The target is an exonuclease domain-containing protein from Bifidobacterium.

Target sequence: MAARRSGDPRRLDPLSGRFTDYIVIDTETTGLSVRKGARLIEIGAVKIHNDELVDEFDQLINPFEHVPSRITGLTGIDDGMLLGKPDVREAMDEFARWCSDTAVVMAHNASFDMSFLDNAVQLAYSERDARFAHHFVDTLDLSRRLHPEKRSHKVSTLIVDYHIADMEEHRALSDARQEWMLYRAMRDEAELLGML

Starting nanobody, numbered sequentially along the chain: QVQLQESGGGLVQPGGSLRLSCAASGRTFGIDSMSWFRQAPGKEREFVATAIWSDNSTFYADSVQGRFTVSRDNAKNTVYLQMNSLKPEDTAVYYCAIILLLDILAAKFYWGQGTQVTVSS

Backbone model:
Amino acid sequence: MAARRSGDPRRLDPLSGRFTDYIVIDTETTGLSVRKGARLIEIGAVKIHNDELVDEFDQLINPFEHVPSRITGLTGIDDGMLLGKPDVREAMDEFARWCSDTAVVMAHNASFDMSFLDNAVQLAYSERDARFAHHFVDTLDLSRRLHPEKRSHKVSTLIVDYHIADMEEHRALSDARQEWMLYRAMRDEAELLGML
Amino acid sequence: QVQLQESGGGLVQPGGSLRLSCAASGRTFGIDSMSWFRQAPGKEREFVATAIWSDNSTFYADSVQGRFTVSRDNAKNTVYLQMNSLKPEDTAVYYCAIILLLDILAAKFYWGQGTQVTVSS
């Protein structure tokens, strides 16, 4: 059982409603922890309106630092691909315009993505206390609520279990699409079980 | 900067009701949402309810759905938590939080100091 992230006023209970209007976000990074110096290098997102995919966003971001070879091996993103790409300020400005008026975002293990998005807005706005503004639903939390007996709630396991795909592609937009399909499958299961 | 003041806590019997208030003062332009969290002794702070300004939506933790109602009075910059059918498990310090927008994607968070709710025979 995963502990809830306490004290984050953006967090919404995944079972507080049947969400049909939202953005699913996935990020690629140079490492696992902002505190250890990792930086955001890709934002992928899909926008859902009335339960339909209506728009997509994919942006590589130049962190102005070397991408570790392990990350390149996993994602296919290397220093050369990031050369000439927007910095975090430019990328976040474009992402802001794209998000527009959609208030709720979703991610799997959302504290990970939110921590990198928080760092990105802090850098973009030169404001140490700034946070990414959107409320969020964590699909990992939803999976754990539905199936506390499962040994793995990783996206790589769940996309197979729900018959969505054989594997993750480890690129942000592709993974965001899979996470969208995963949310819908889990939401519909929760509804059938009377949990919504 | 924003200051939050919770009020309305107290001692109540099981099955009873309380109404908590959270008044915001100072720089209150740009409030995106006001939320209630609670923390029981020895436990982590947990989400209770949120009211979102932009679309008037409200969200509730599963454990309080149907018993608690969040509402707001924009003229007073105040949010309320009406708590009905209270149970001993609802005993906690209740905290108000706001998300204050700096820009379309960037925000700051502010927390109140909390108000104690005790549900006991």

All structures and binding effects described here are computed predictions, and none has been measured.

L105W, in CDR3, is predicted to be harmless but no help, so the starting design remains the current lead. The binder's Leu105 lies against target Met92, Phe95, Ala96 and Phe132. Tryptophan instead meets target Ala96 and Arg97 and hydrogen-bonds to Tyr125, perhaps an even trade. Both residues make a backbone hydrogen bond with target Ala133.

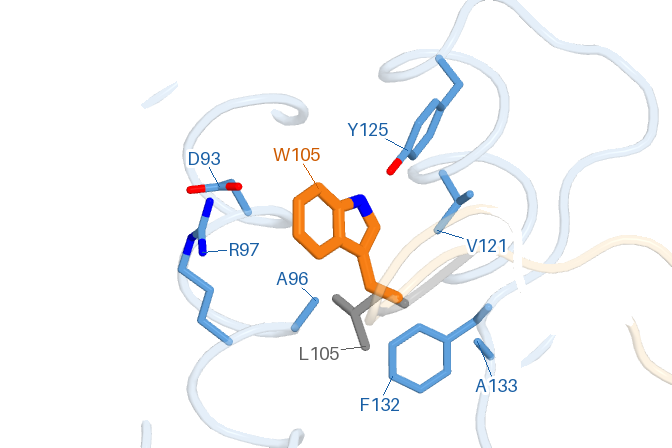
L105W near target Ala96, Arg97 and Tyr125, with the old side chain gray, the new one orange and target residues blue. In every panel, a dashed line is a polar contact in that particular model; a bond that most other predictions lack is treated as absent in the text.

S35T+F109G, in CDR1 and CDR3, is predicted to weaken binding greatly and is dropped. Threonine adds a hydrogen bond to the backbone of target Pro9, which serine only grazes. Glycine, however, gives up the phenylalanine's contacts with target Pro9, Arg10 and Arg131. Uncovering that patch is the likelier cause, though the replacements are not tested separately.

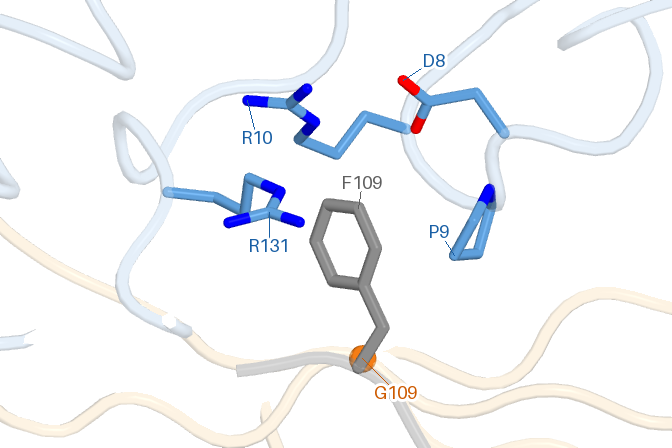
F109G beside target Pro9, Arg10 and Arg131.

The calculation disfavors A106V+F109D, both in CDR3, and the current lead stands. Valine extends the alanine's contact with target Tyr125 to Val121 and Ala130. Aspartate keeps target Pro9 and forms a salt bridge with Arg131, but loses Arg10. Charge pairing may be a poor substitute for a nonpolar side chain lying across the proline and the arginine stems.

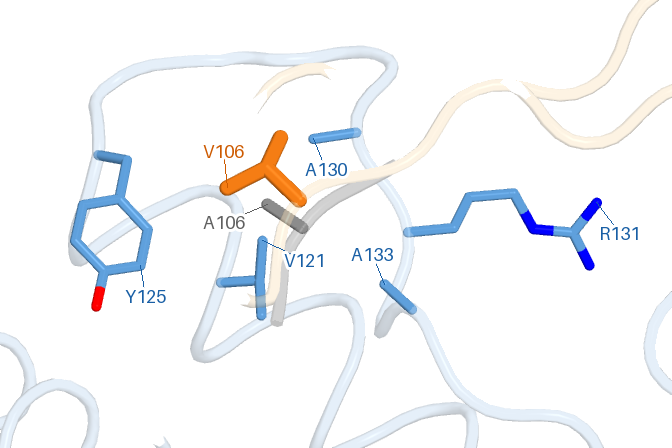
A106V with target Val121, Tyr125 and Ala130.

With L105M+A107Y in CDR3, the variant is less likely to bind, by the model, and is set aside. Methionine trades target Phe95 and Phe132 for Asp93, Val121 and Tyr125. Tyrosine keeps the alanine's backbone hydrogen bond with target Arg131 and its contact with Ala133, and also reaches Arg10. Elsewhere, the binder's Ile99 loses target His135, so the added bulk may unsettle the loop.

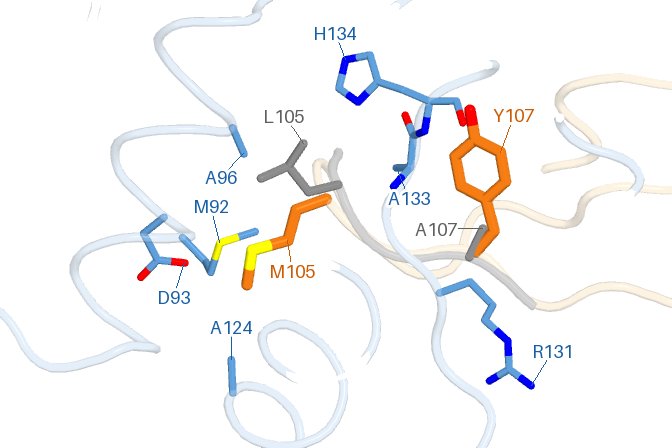
L105M+A107Y among target Met92, Asp93, Ala96, Arg131 and Ala133.

I104L+L105G, again in CDR3, is predicted to strengthen binding and becomes the current lead. Leucine at 104 keeps the isoleucine's contact with target Ala96 and adds Arg97 on the same helix. Glycine sheds all the side-chain contacts at 105 but retains the backbone bond with target Ala133. That bond may matter more than filling the nearby space, although neither replacement can be credited alone.

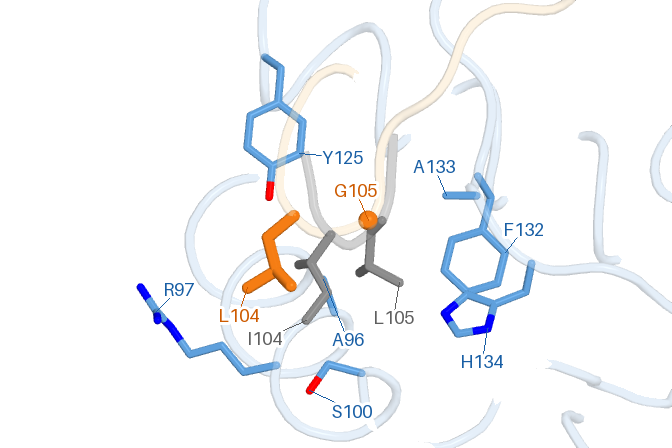
I104L+L105G near target Ala96, Arg97 and Ala133.

A106V on its own is favored by the calculation and is carried forward. Where alanine touches only target Tyr125, this CDR3 valine also reaches Val121, plausibly a better nonpolar fit against their helix. A salt bridge also appears between binder Glu44 and target Arg5. The result points to F109D as the liability in the earlier pair, though the background now differs.

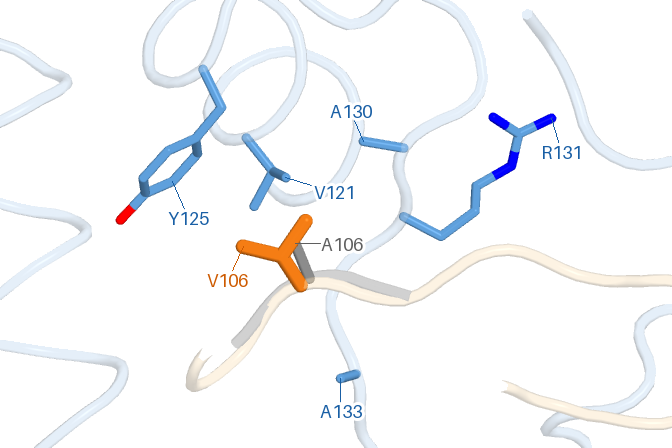
A106V against target Val121 and Tyr125.

D103E+A107P, both in CDR3, is predicted to be very harmful and is not kept. The model cannot place this variant reliably, so its contacts are unknown. In the current lead, Asp103 only brushes target Tyr125, while Ala107 bonds to the backbone of target Arg131. Proline has no amide hydrogen and restricts the backbone, so it could disrupt that pairing.

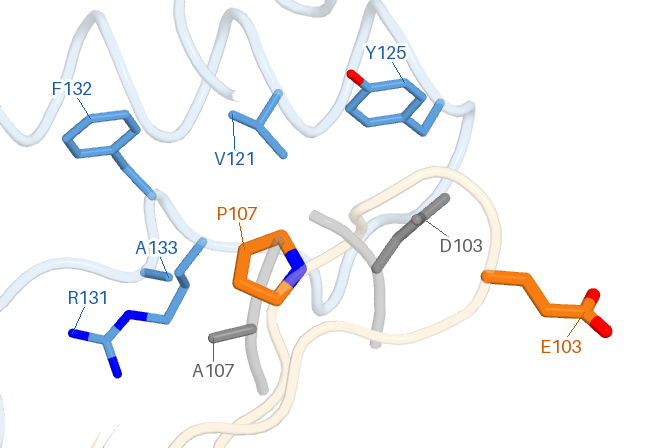
D103E+A107P with target Tyr125, Arg131 and Ala133.

The calculation strongly disfavors S33M+I99F, in CDR1 and CDR3, leaving the current lead unchanged. Methionine loses the serine's hydrogen bond to target His135 and lies on Pro9 and Arg10. Phenylalanine keeps target Arg10 but exchanges the isoleucine's Pro9 and His135 contacts for Arg131 and Ala133. The whole nanobody shifts, suggesting that the larger side chains do not fit together in the original arrangement.

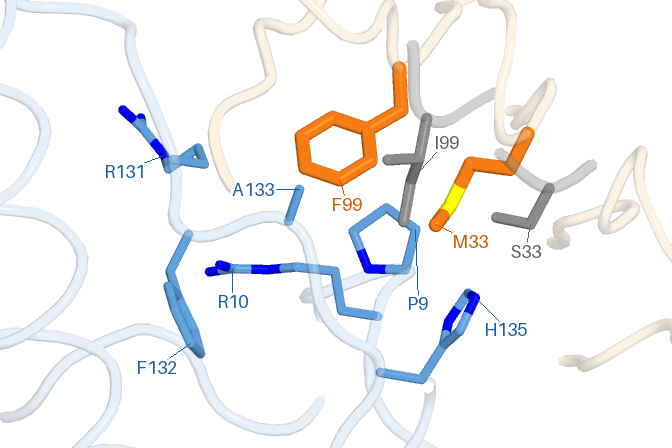
S33M+I99F among target Pro9, Arg10, Arg131 and His135.

D32F+F109L, in CDR1 and CDR3, makes the variant more likely to bind, by the model, and it takes over as the current lead. The binder's Asp32 hardly reaches target His135, whereas phenylalanine covers Ala103, Ala133, His134 and His135, a surface that should suit an aromatic ring. Leucine at 109 preserves the contacts with target Pro9, Arg10 and Arg131. The new CDR1 contacts are a plausible source of the gain, but neither replacement is isolated.

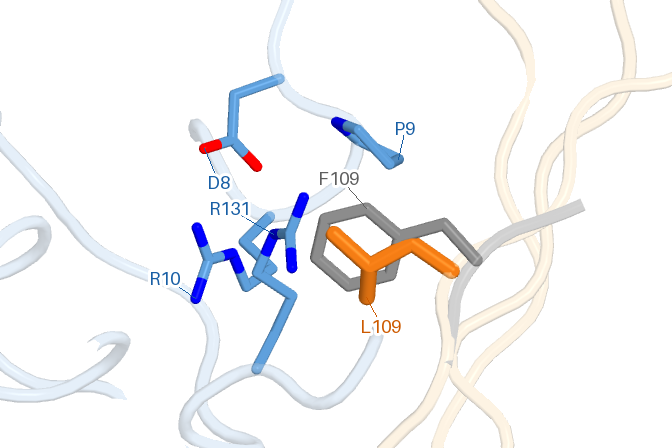
F109L beside target Pro9, Arg10 and Arg131.

For V106E+L109V in CDR3, binding is predicted to weaken sharply, and the pair is discarded. Glutamate still meets target Val121 and Tyr125 and adds Ala130, but puts a charge on a largely nonpolar patch. The shorter valine at 109 holds target Pro9 while losing Arg10 and Arg131. Either change could be costly.

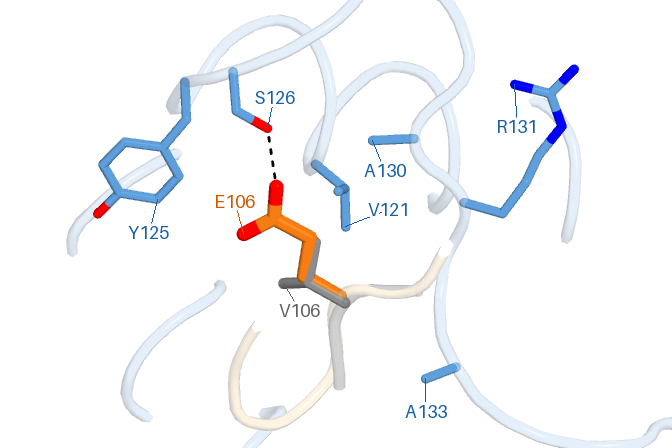
V106E near target Val121, Tyr125 and Ala130.

G105F is predicted to be harmful, so glycine stays at this CDR3 position. Phenylalanine keeps the backbone bond with target Ala133 and adds Met92, Asp93, Ala96, Val121, Tyr125 and Phe132, while the binder's Phe32 loses Ala133. Here a broader contact surface does not help, perhaps because accommodating the ring disturbs the fit nearby.

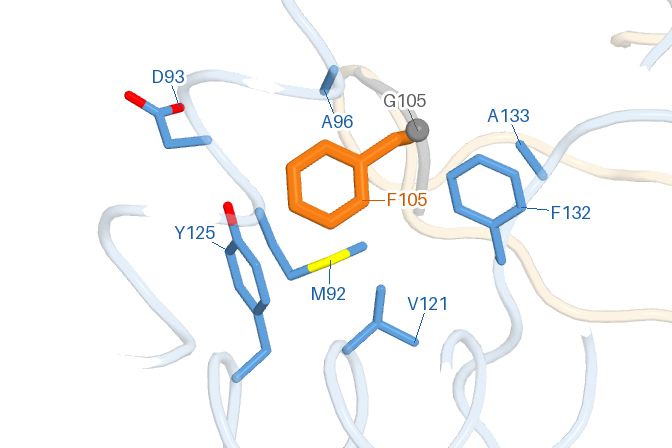
G105F among target Met92, Ala96, Val121, Tyr125 and Phe132.

N56G, in CDR2, is predicted to leave binding about the same and is not adopted. Neither asparagine nor glycine makes a lasting contact with the target, which probably explains the indifference.

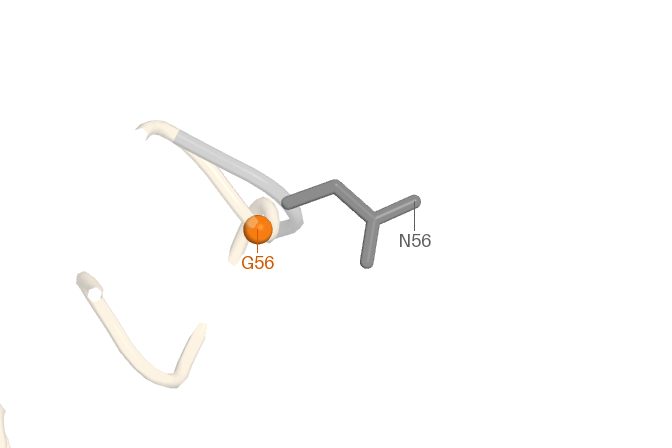
N56G, with no target residue close enough to be drawn.

F32D+G105F, in CDR1 and CDR3, is disfavored by the calculation, and the current lead holds. Aspartate gives up all of the ring's contacts with target Ala103, Ala133, His134 and His135, and the binder's CDR2 loses contacts too. Phenylalanine at 105 again fills the space by target Met92, Ala96 and Phe132. Since G105F is unfavorable alone, the share due to F32D is unclear.

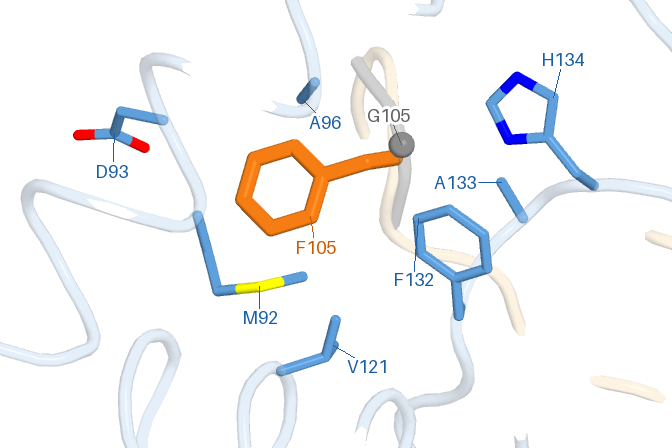
G105F with target Met92, Ala96, Val121 and Phe132.

By the model, the CDR3 variant L104P+G105I is far less likely to bind, so it goes no further. Proline loses the leucine's contact with target Arg97. Isoleucine touches target Ala96 and Tyr125, but the glycine's backbone bond with Ala133 is gone. A rigid proline followed by a beta-branched residue may keep the loop from adopting the shape that bond needs.

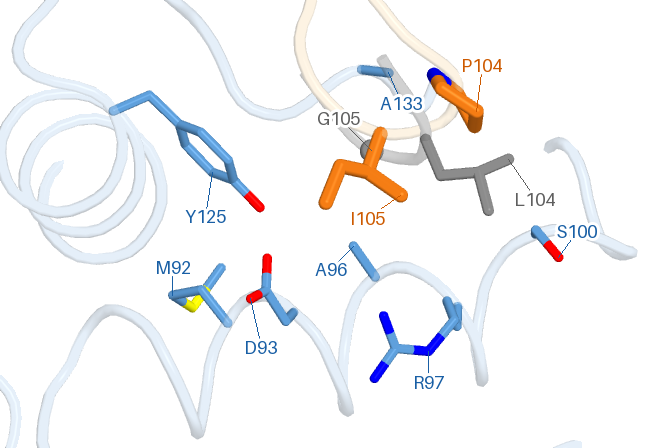
L104P+G105I near target Ala96, Arg97, Tyr125 and Ala133.

F32I+V106S, in CDR1 and CDR3, is predicted to weaken binding markedly and is left behind. Of the target residues under the phenylalanine, isoleucine reaches only Ala133. Serine still touches target Val121 and Tyr125, but offers less nonpolar surface than valine. Both positions plausibly lose hydrophobic coverage, in unknown proportions.

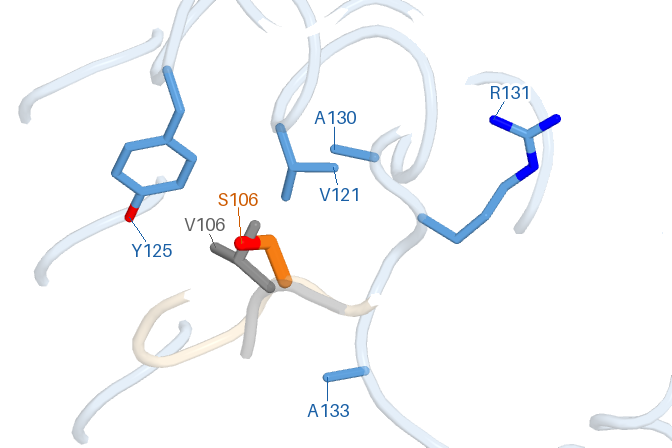
V106S beside target Val121 and Tyr125.

A107V+K108E, in CDR3, is strongly disfavored by the calculation and is not retained. No dependable binding arrangement emerges, so any explanation rests on the current lead. There, the binder's Ala107 sits against target Ala133, and its Lys108 forms a salt bridge with target Glu127. Valine could crowd the first contact, while glutamate would turn the second into a repulsion.

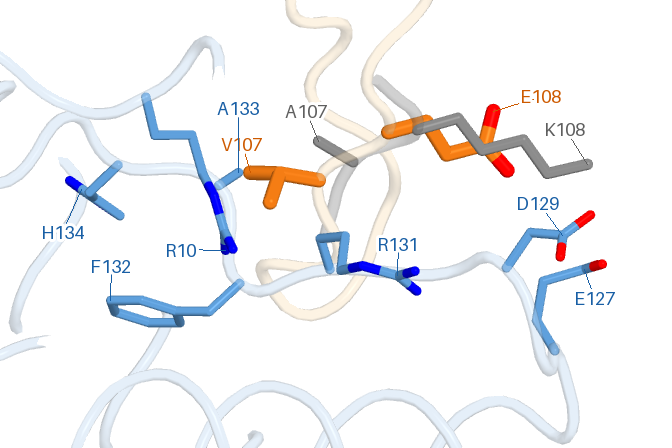
A107V+K108E laid onto the earlier design's pose, with target Glu127, Asp129, Arg131 and Ala133.

F59I, in CDR2, is predicted to be roughly neutral, and the current lead keeps phenylalanine. The ring rests on target Leu12, Phe19 and Val104, all of which isoleucine only skims. Those contacts may contribute little, or their loss may be offset as the binder's Ile99 gains target Ala133 and its Leu104 gains target Ala96 and Ser100.

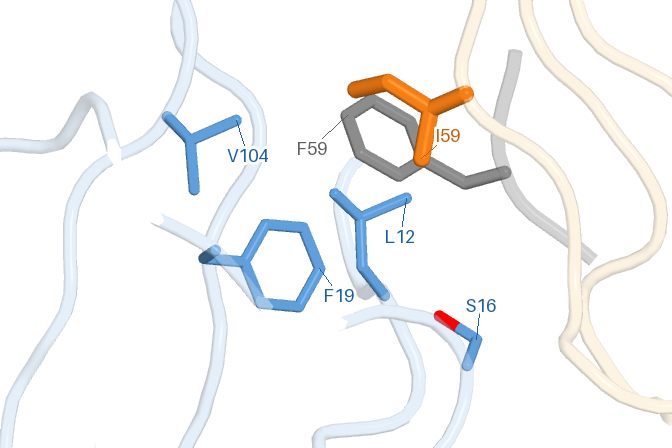
F59I near target Leu12, Phe19 and Val104.

F32D+A107V, in CDR1 and CDR3, is predicted to do substantial harm and is dropped. Aspartate replaces the ring's broad coverage with a hydrogen bond to target His135, while the binder's Ser33 and Thr50 lose their close fit against that histidine. Valine keeps the backbone bond with target Arg131 and the Ala133 contact, and also leans on Arg131. The contacts implicate position 32, but they do not rule out strain from valine.

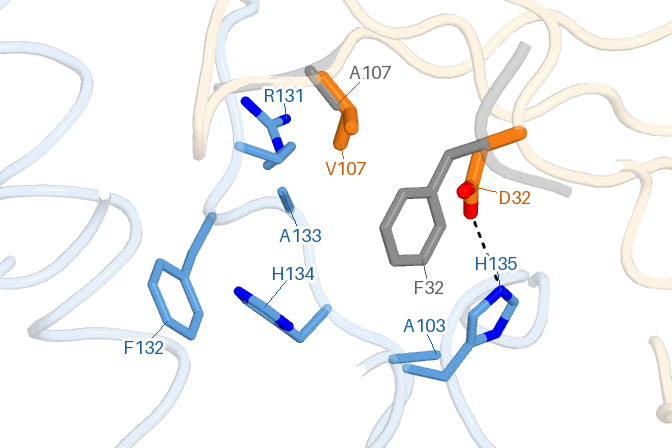
F32D+A107V with target Ala103, Arg131, Ala133 and His135.

The best design overall carries D32F+I104L+L105G+A106V+F109L. It is predicted to bind much more strongly than the starting nanobody, and its interface is modelled with confidence.

Final sequence: QVQLQESGGGLVQPGGSLRLSCAASGRTFGIFSMSWFRQAPGKEREFVATAIWSDNSTFYADSVQGRFTVSRDNAKNTVYLQMNSLKPEDTAVYYCAIILLLDLGVAKLYWGQGTQVTVSS

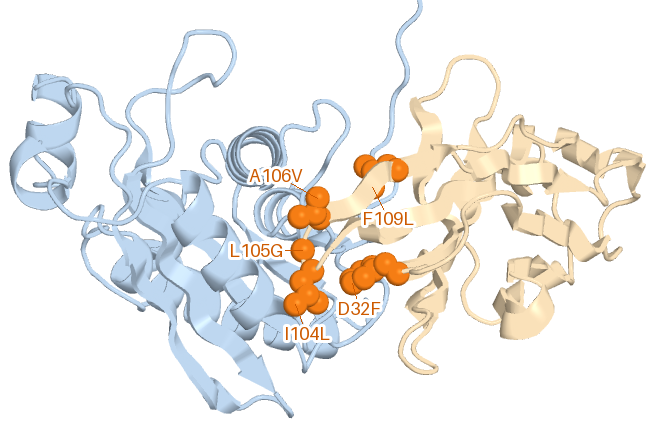
The final complex, with the target pale blue, the binder pale orange and side chains that differ from the start shown as orange spheres.

Against this target, the predictions favor a CDR3 whose backbone pairs with the target's loop, binder Gly105 with Ala133 and binder Ala107 with Arg131. Around that pairing, they favor valine at binder position 106 for target Val121 and Tyr125, and a nonpolar side chain at 109 long enough to span target Pro9, Arg10 and Arg131. Leucine at 104 meets target Arg97, and lysine at 108 complements target Glu127. In CDR1, the favored arrangement has an aromatic ring at 32 over target Ala103 and Ala133 to His135, with the binder's Ser33 and Ile99 also engaging that histidine. The framework residues Phe37, Phe47 and Trp111 lie against the target's N-terminal loop but are never varied. Binder positions 56 and 59 tolerate the replacements tried.

The predictions argue against bulk at binder position 105 once glycine is in place. They also disfavor variants with proline at 104 or 107, larger residues at 107 or at 33 and 99 together, polar residues at 106, acidic residues at 108 or 109, glycine or valine at 109, or loss of the ring at 32. Apart from G105F, these warnings come from paired replacements, so the role of each residue remains an inference.